The target is a putative endonuclease from Bacteroidota.

Target sequence: MYFVYIIFSTSHHRYYIGQTQDFDDRIIRHNSGYEKSTFPYRPWVLKCLITKTSRSEAMLLEKKLKNLNKQRLEMFIEKYGGRDEA

Starting nanobody, numbered sequentially along its chain: EVQLVESGGGLVQTGDSLRLSCAASGSDSPFFIMAWFRQAPGKQRELVARVTSGGSTEYADFAKVRFTISRDTAKQTVYLQMSSLRPEDTAVYYCAVLEGLQYYWGQGTQVTVSS

Structure prediction before any mutation:
């Protein structure tokens, strides 16, 4: 099971897109300072969590999302947040 | 402040069913993730199941067949329907919600399954 997620910094108004096989471990890492790119911008809010059964599908989705501008990323979140399809 | 109140635990026999409930409060909007974890004596806390506000679910391998997670978003309440209970399901079951990318935990409810 592969997780593609989007988090939003409420204080700095920025998005971060990640992929992991262990979502619970990854959120601990974001909070604990092991994720240098996200630690300075806490607190983060989860905006989207999508699961894929294959690594290739998860990688394609992650790449697609990272290439979206803010406005299109927000449209994606509105349409697909919390669902299995993307 | 996030508050979680679990209920529905108890002592049951092998093969019984049990339904856990957890009411969450302390947020003006629905929690994106609500979940159940469990911790047996001498073991680490482990995921049982989670559900998103959009209805997507994830189950641990041991739970996929016998347990069903669901939620009532209007009540901010999450449920765990447990079927065909076995002694190895004996644990403290914890409700959890994700807020600010941190899990908040209930105090836990004991489930004990006797032979």

All structures and outcomes here are computed predictions, and none has been tested experimentally.

## Variant 1

The first edits to the starting baseline are Ile33Thr/Ser56Gly/Gly100Arg/Leu101Ile. The binder's Ile33 (CDR1) packs against target Phe23 and Leu46, and Ser56 (CDR2) touches Arg83 and hydrogen-bonds to Asp84. In CDR3, Gly100 grazes target Asn31 and Trp44, while Leu101 nestles among Ile7, Ile27, His30 and Trp44, its backbone hydrogen-bonding to Asn31 and Trp44.

The variant is predicted to bind far worse and is discarded. The model cannot place it reliably, and no single edit can be blamed.

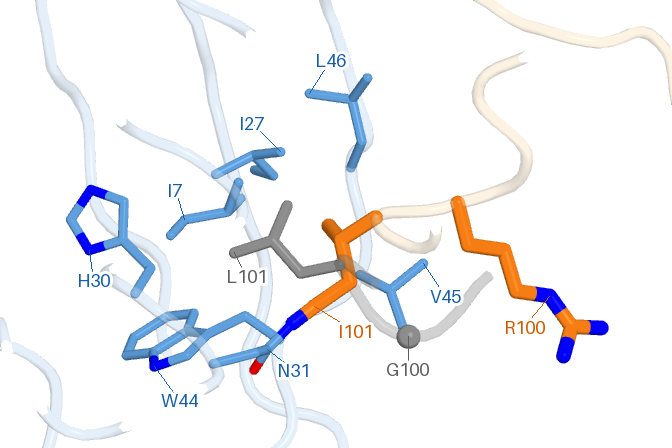
Leu101Ile and Gly100Arg near target Ile27, Asn31 and Trp44, with old side chains gray, new ones orange and target residues blue. These views use one predicted model apiece and draw its polar contacts as dashes; the text follows the consensus of the predictions, so the two can differ.

## Variant 2

Ile33Leu/Gly55Tyr/Leu101Gly/Tyr103Phe alters two of the same binder positions, plus Gly55, which brushes target Gly82, and Tyr103, which lies against Asp24 and Ile27 and hydrogen-bonds to Asp24.

Predicted engagement fades sharply, so the baseline stands. No dependable pose emerges. Removing both the leucine side chain and the tyrosine hydroxyl may deprive CDR3 of its anchors.

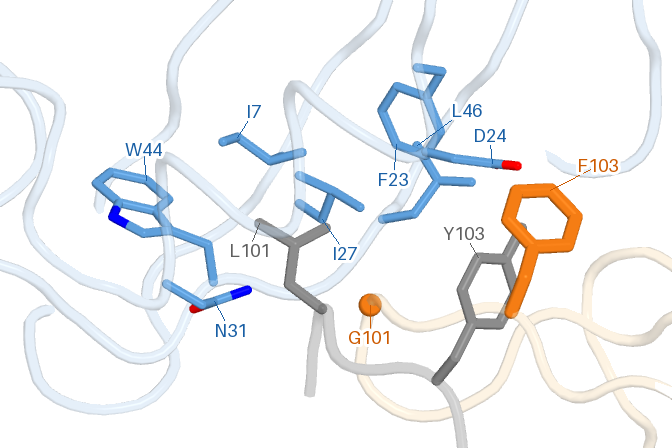
Leu101Gly and Tyr103Phe near target Asp24, Ile27 and Trp44.

## Variant 3

Ile33Leu/Ser56Ile/Glu58Arg/Leu101Phe revisits three binder contacts and reverses the charge of Glu58, which rests on target Phe3.

Should these edits be adopted, the target is expected to be held more weakly, and they are dropped. The binding mode is uncertain, leaving the cause unresolved.

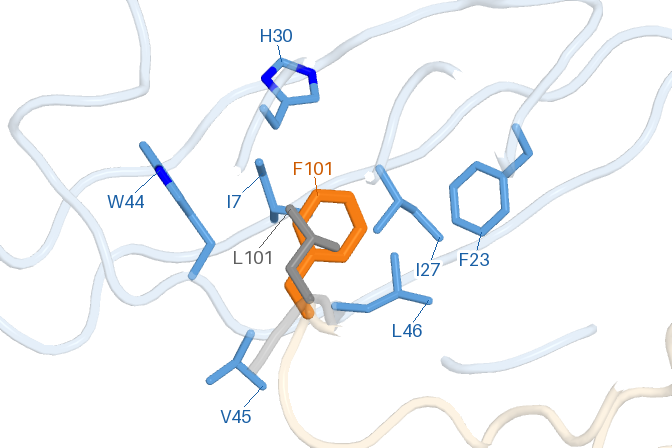
Leu101Phe near target Ile7, Ile27, His30 and Trp44.

## Variant 4

Leu98Ile moves the branch point of a CDR3 side chain that packs against target Phe23 and Leu46.

The variant probably binds worse, according to the model, and is not kept. Ile98 only skims target Phe23 and Ile27, and the binder's Ile33 loses Leu46. Branching nearer the backbone appears to loosen hydrophobic packing in this background.

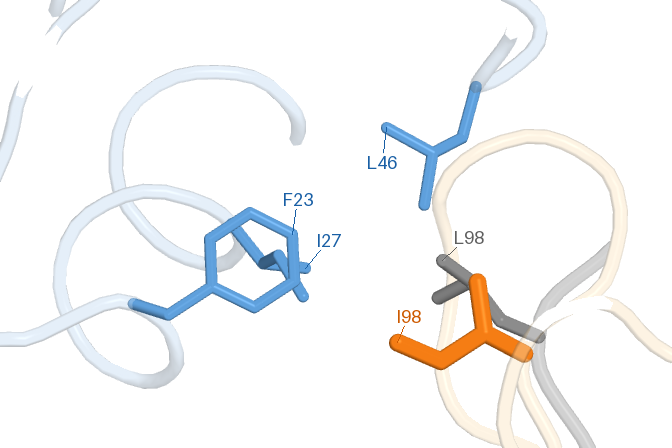
Leu98Ile beside target Phe23, Ile27 and Leu46.

## Variant 5

Arg50His replaces the CDR2 arginine that forms a salt bridge with target Asp24.

Modelled engagement falls steeply, and Arg50 stays. The variant has no trustworthy pose. Histidine is shorter and mostly uncharged at neutral pH, so loss of the salt bridge is the likely cause.

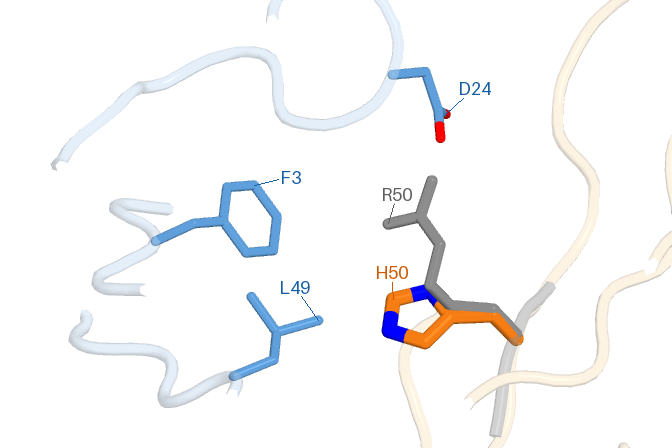
Arg50His, laid onto the baseline pose, near target Phe3, Asp24 and Leu49.

## Variant 6

Thr52Asn/Ser56His/Leu101Gln/Tyr103His changes two contacts each in CDR2 and CDR3. The binder's Thr52 packs against target Gly82 and hydrogen-bonds to its backbone.

With these edits, the target would be held far more weakly in the prediction, and the baseline remains. No clear pose forms. Polar glutamine may suit the largely hydrophobic site of Leu101 poorly, though its effect is not isolated.

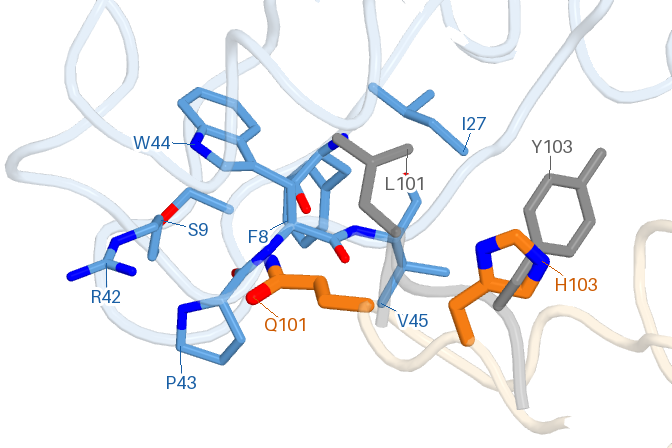
Leu101Gln and Tyr103His, laid onto the baseline pose, near target Ile27, Pro43 and Trp44.

## Variant 7

Phe32Trp/Thr52Ser/Leu101Arg/Tyr103Lys includes the binder's Phe32, a CDR1 residue spanning target Leu46, Lys47, Cys48, Leu49, Gly81 and Gly82.

This variant is computed to bind far worse and is set aside. Its placement is unreliable. Burying new charges in CDR3 could be costly, as could enlarging the ring at position 32.

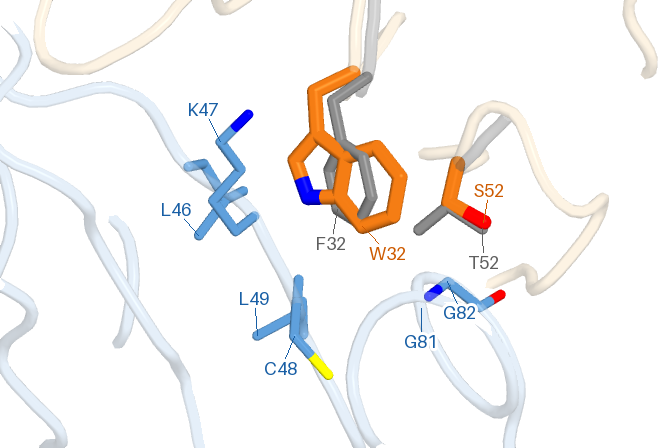
Phe32Trp and Thr52Ser, laid onto the baseline pose, near target Leu46, Leu49 and Gly82.

## Variant 8

Ile33Trp enlarges the binder side chain that touches target Phe23 and Leu46.

Engagement is predicted to fade, so Ile33 is retained. Trp33 keeps target Phe23 and trades Leu46 for Leu49. Nearby, the binder's Leu98 shifts from Phe23 to Ile27, Phe32 loses Gly81, and Tyr103 loses Ile27. The bulky indole seems to unsettle its neighbors.

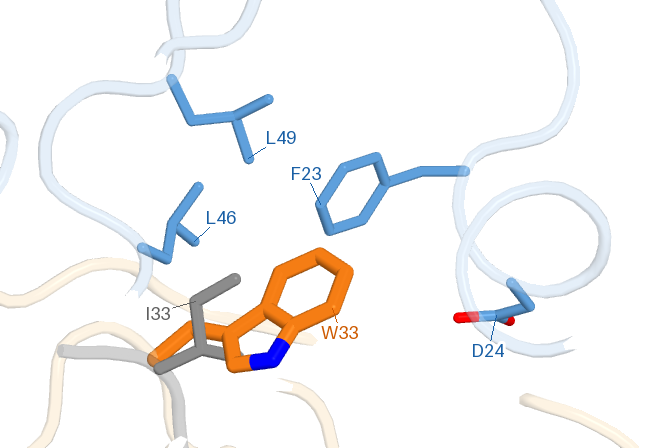
Ile33Trp among target Phe23, Asp24, Leu46 and Leu49.

## Variant 9

Leu101Tyr changes only the binder leucine seated among target Ile7, Ile27, His30 and Trp44.

Should it be adopted, the predicted hold on the target would be much weaker, so leucine stays. The model finds no convincing pose. This single edit suggests that the site cannot accommodate a long, rigid ring with a polar tip.

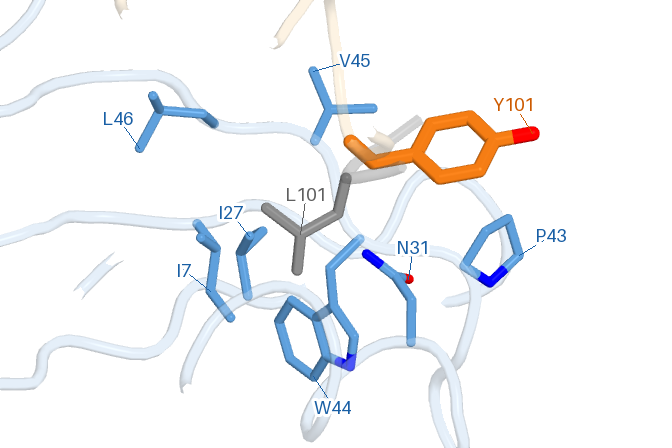
Leu101Tyr near target Ile7, Ile27, Asn31 and Trp44.

## Variant 10

Glu58Gln/Leu98Ile neutralizes the binder residue on target Phe3 and reshapes the one on Phe23 and Leu46.

The variant is predicted to bind better and becomes the baseline. Gln58 still touches target Phe3, Ile98 packs against Leu46, and the binder's Gly100 gains a backbone-to-backbone hydrogen bond with Leu46, although Ile33 loses Phe23. Because Leu98Ile alone is unfavorable, Gln58 appears to make the difference, alone or in concert with Ile98. A neutral amide may sit more comfortably than a carboxylate against an aromatic ring.

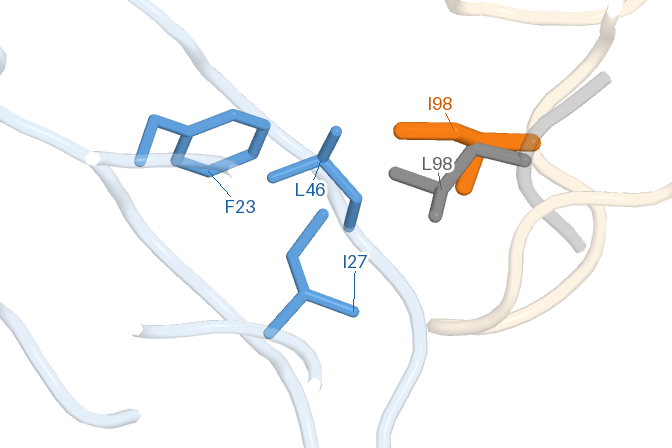
Leu98Ile beside target Phe23, Ile27 and Leu46.

## Variant 11

Arg50Tyr/Leu101Asn replaces the binder's salt-bridge partner for target Asp24 and its leucine beside Trp44.

Computed engagement drops greatly, and neither edit is kept. The pose is undetermined. Tyrosine lacks a positive charge and asparagine offers little hydrophobic surface, so either could be responsible.

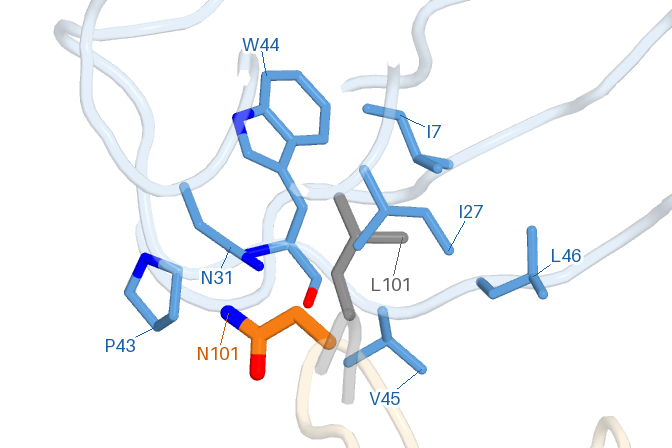
Leu101Asn, laid onto the baseline pose, near target Ile7, Ile27 and Trp44.

## Variant 12

Ser53Asn alters a CDR2 residue with no persistent target contact.

With this edit, the target is expected to be held more tightly, and Asn53 joins the baseline. It packs against target Gly82 and hydrogen-bonds to its backbone, taking over both roles from the binder's Thr52. Binder Ser56 gains a hydrogen bond to target Thr51, while Ile33 exchanges Leu46 for Phe23 and Leu49. The longer amide probably reaches the target loop more easily, reseating the binder.

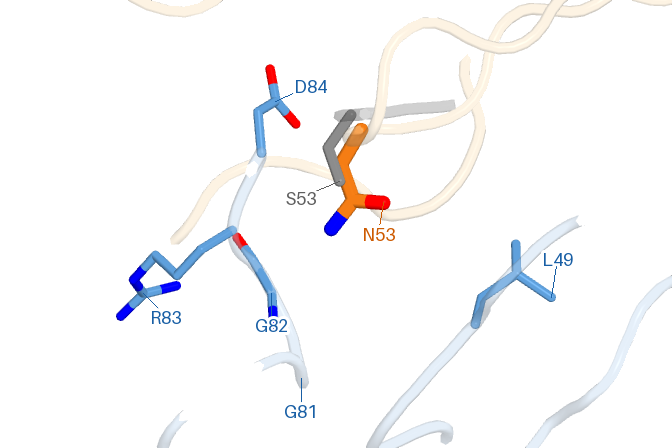
Ser53Asn near target Gly81, Gly82 and Arg83, with the old binder laid onto the new pose.

## Variant 13

Asn53Ser/Gln58Asn shortens two binder residues: Asn53, on target Gly82, and Gln58, which in the current baseline touches Met1.

The variant likely binds worse in the model and is dropped. Ser53 has no lasting contact, binder Thr52 returns to target Gly82, and Asn58 meets Phe3. Binder Ser56 loses target Thr51, and Ile98 loses Ile27. This largely undoes the preceding rearrangement, which may explain the decline.

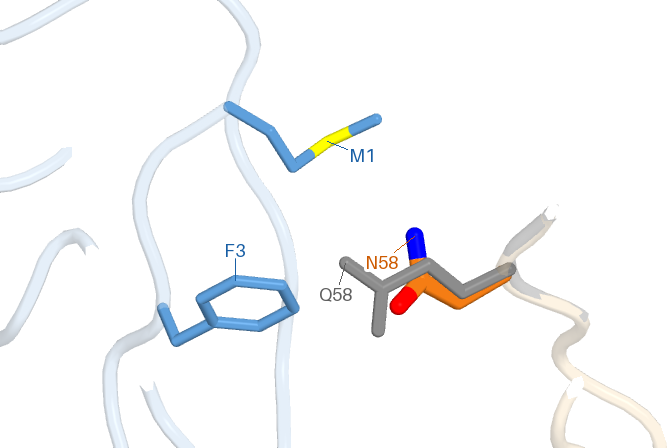
Gln58Asn near target Met1 and Phe3, with the old binder laid onto the new pose.

## Variant 14

Asp28Thr/Asn53Ser/Gln58Asp/Ile98Leu changes the same two CDR2 positions, the binder's Asp28, which has no regular target contact, and Ile98, now against target Phe23 and Ile27.

Predicted engagement weakens, leaving the baseline unchanged. Leu98 adds target Leu46, Asp58 touches Phe3, and the backbone of binder Gly54 hydrogen-bonds to Arg83. Thr28 and Ser53 stay out of steady contact, and Ser56 loses target Thr51. Losing the amides at 53 and 58 may outweigh the added packing.

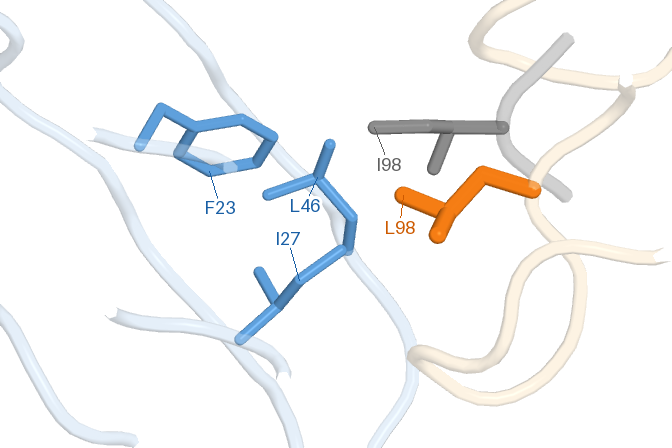
Ile98Leu beside target Phe23, Ile27 and Leu46.

## Variant 15

Thr52Tyr puts a ring on a binder position that now only grazes target Phe3, Leu49 and Thr51.

Should it be adopted, the modelled hold on the target would loosen, so Thr52 remains. Tyr52 packs against all three residues, but binder Ser56 no longer packs against Thr51. Crowding is possible, though the contacts do not clearly explain the result.

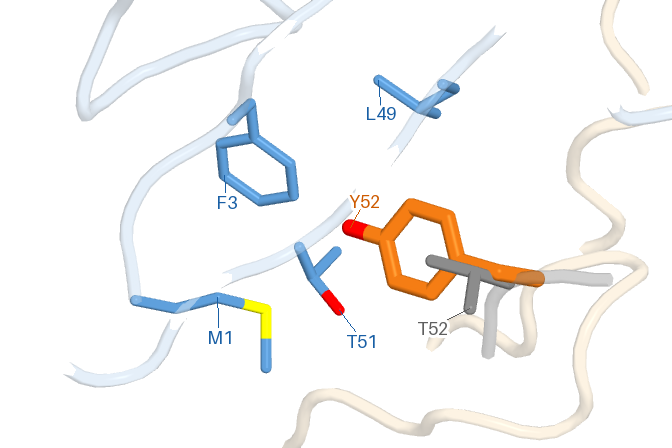
Thr52Tyr near target Phe3, Leu49 and Thr51.

## Variant 16

Asp28Thr/Gln58Asn/Ile98Leu/Gln102Glu combines three previously tried edits with a negative charge at binder Gln102, which lightly touches target Ile27 and Asn31.

The variant is expected to bind worse and is not carried forward. Thr28 remains uninvolved, Glu102 only grazes target Asn31, Asn58 moves from Met1 to Phe3, and Leu98 trades Phe23 and Ile27 for Leu46. Binder Thr52 regains target Gly82, while Ser56 loses Thr51. As in variants 13 and 14, a shorter residue 58 accompanies the decline, but its role is not isolated.

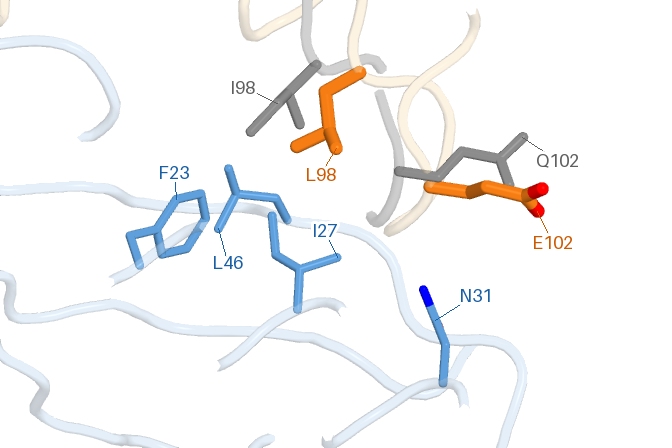
Ile98Leu and Gln102Glu near target Phe23, Ile27, Asn31 and Leu46.

## Variant 17

Asn53Ser/Gln58Glu/Ile98Leu/Glu99Trp restores the three starting residues and replaces binder Glu99, which makes no sustained target contact.

Engagement likely fades in the prediction, and the baseline holds. Ser53 hydrogen-bonds to target Gly82 without packing against it, Glu58 and Leu98 keep their predecessors' contacts, and Trp99 finds no partner. Binder Leu101 loses target His30. The reduced packing may contribute.

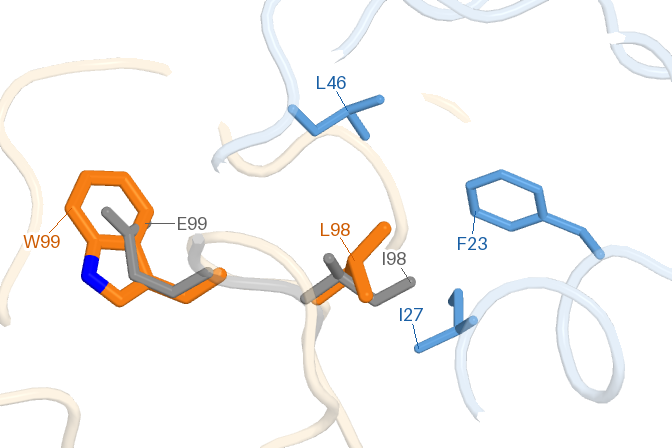
Ile98Leu and Glu99Trp near target Phe23, Ile27 and Leu46.

## Variant 18

Ser29Glu/Gly54Gln/Ser56Gly/Glu99Leu alters the binder's Gly54, which brushes target Asp84, and Ser56, which packs against and hydrogen-bonds to Thr51. Ser29 and Glu99 have no stable target contacts.

With these edits, the target is predicted to be held more tightly, and all four are kept. Gln54 hydrogen-bonds to the backbones of target Glu78, Gly81 and Gly82 and packs against Gly82 and Arg83. Gly56 forms a backbone-to-backbone hydrogen bond with Gly82, which binder Thr52 also regains. Binder Ile98 moves from target Ile27 to Leu46, Ile33 loses Phe23, and Gln58 leaves Met1. Glu29 and Leu99 remain uninvolved.

The glutamine plausibly satisfies exposed backbone groups where the target's helix ends, while glycine lets CDR2 approach closely. No edit can be credited individually.

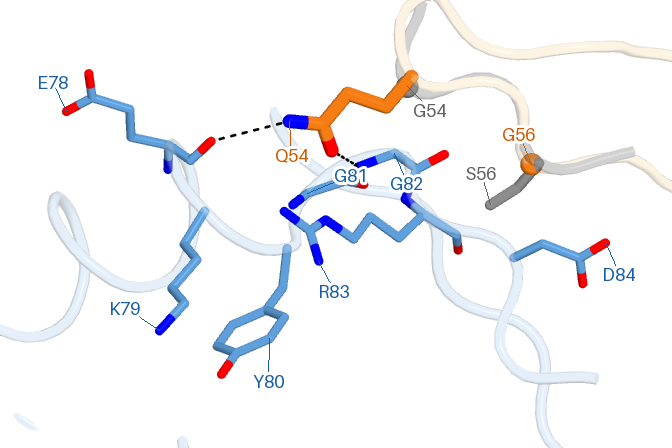
Gly54Gln and Ser56Gly near target Glu78, Gly81, Gly82 and Arg83, with the old binder laid onto the new pose.

## What the predictions favor

Variant 18 is the best design overall, with a confidently modelled interface and far better predicted binding than the start. It carries Ser29Glu/Ser53Asn/Gly54Gln/Ser56Gly/Glu58Gln/Leu98Ile/Glu99Leu.

Final sequence: EVQLVESGGGLVQTGDSLRLSCAASGSDEPFFIMAWFRQAPGKQRELVARVTNQGGTQYADFAKVRFTISRDTAKQTVYLQMSSLRPEDTAVYYCAVILGLQYYWGQGTQVTVSS

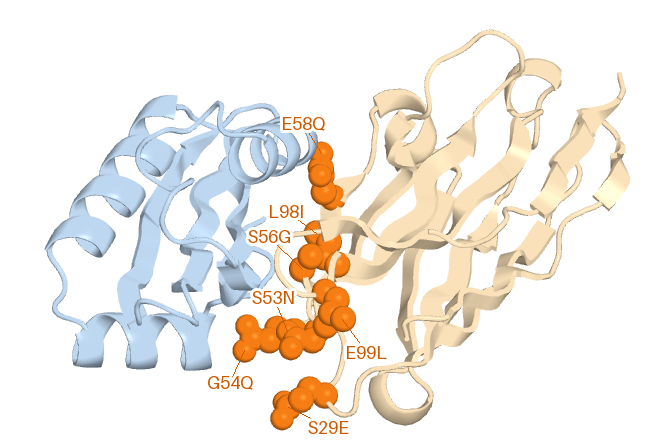
The final complex, with the target pale blue, the binder pale orange and side chains that differ from the start as orange spheres.

The predictions favor a binder with leucine at 101, in the target's Ile7, Ile27, His30 and Trp44 site, and arginine at 50, paired with target Asp24. Binder Tyr103 and framework Phe37 also contact that aspartate. Along the target strand from Leu46 to Leu49, the favored arrangement is Phe32 with medium-sized aliphatic residues at 33 and 98, plus a backbone hydrogen bond from Gly100. Isoleucine at 98 succeeds only alongside neutral Gln58, which ends up against target Phe3.

The target loop around Gly82 favors polar CDR2 side chains that reach its backbone, here Thr52 and Gln54, with a small residue at 56. Asn53 helps when introduced but has no steady contact in the final model.

The predictions argue against removing the charge at binder position 50 and against large aromatic rings at 33, 52 or 101, even where they add contacts. Every variant that replaces Leu101 fares worse, although only tyrosine is tested alone.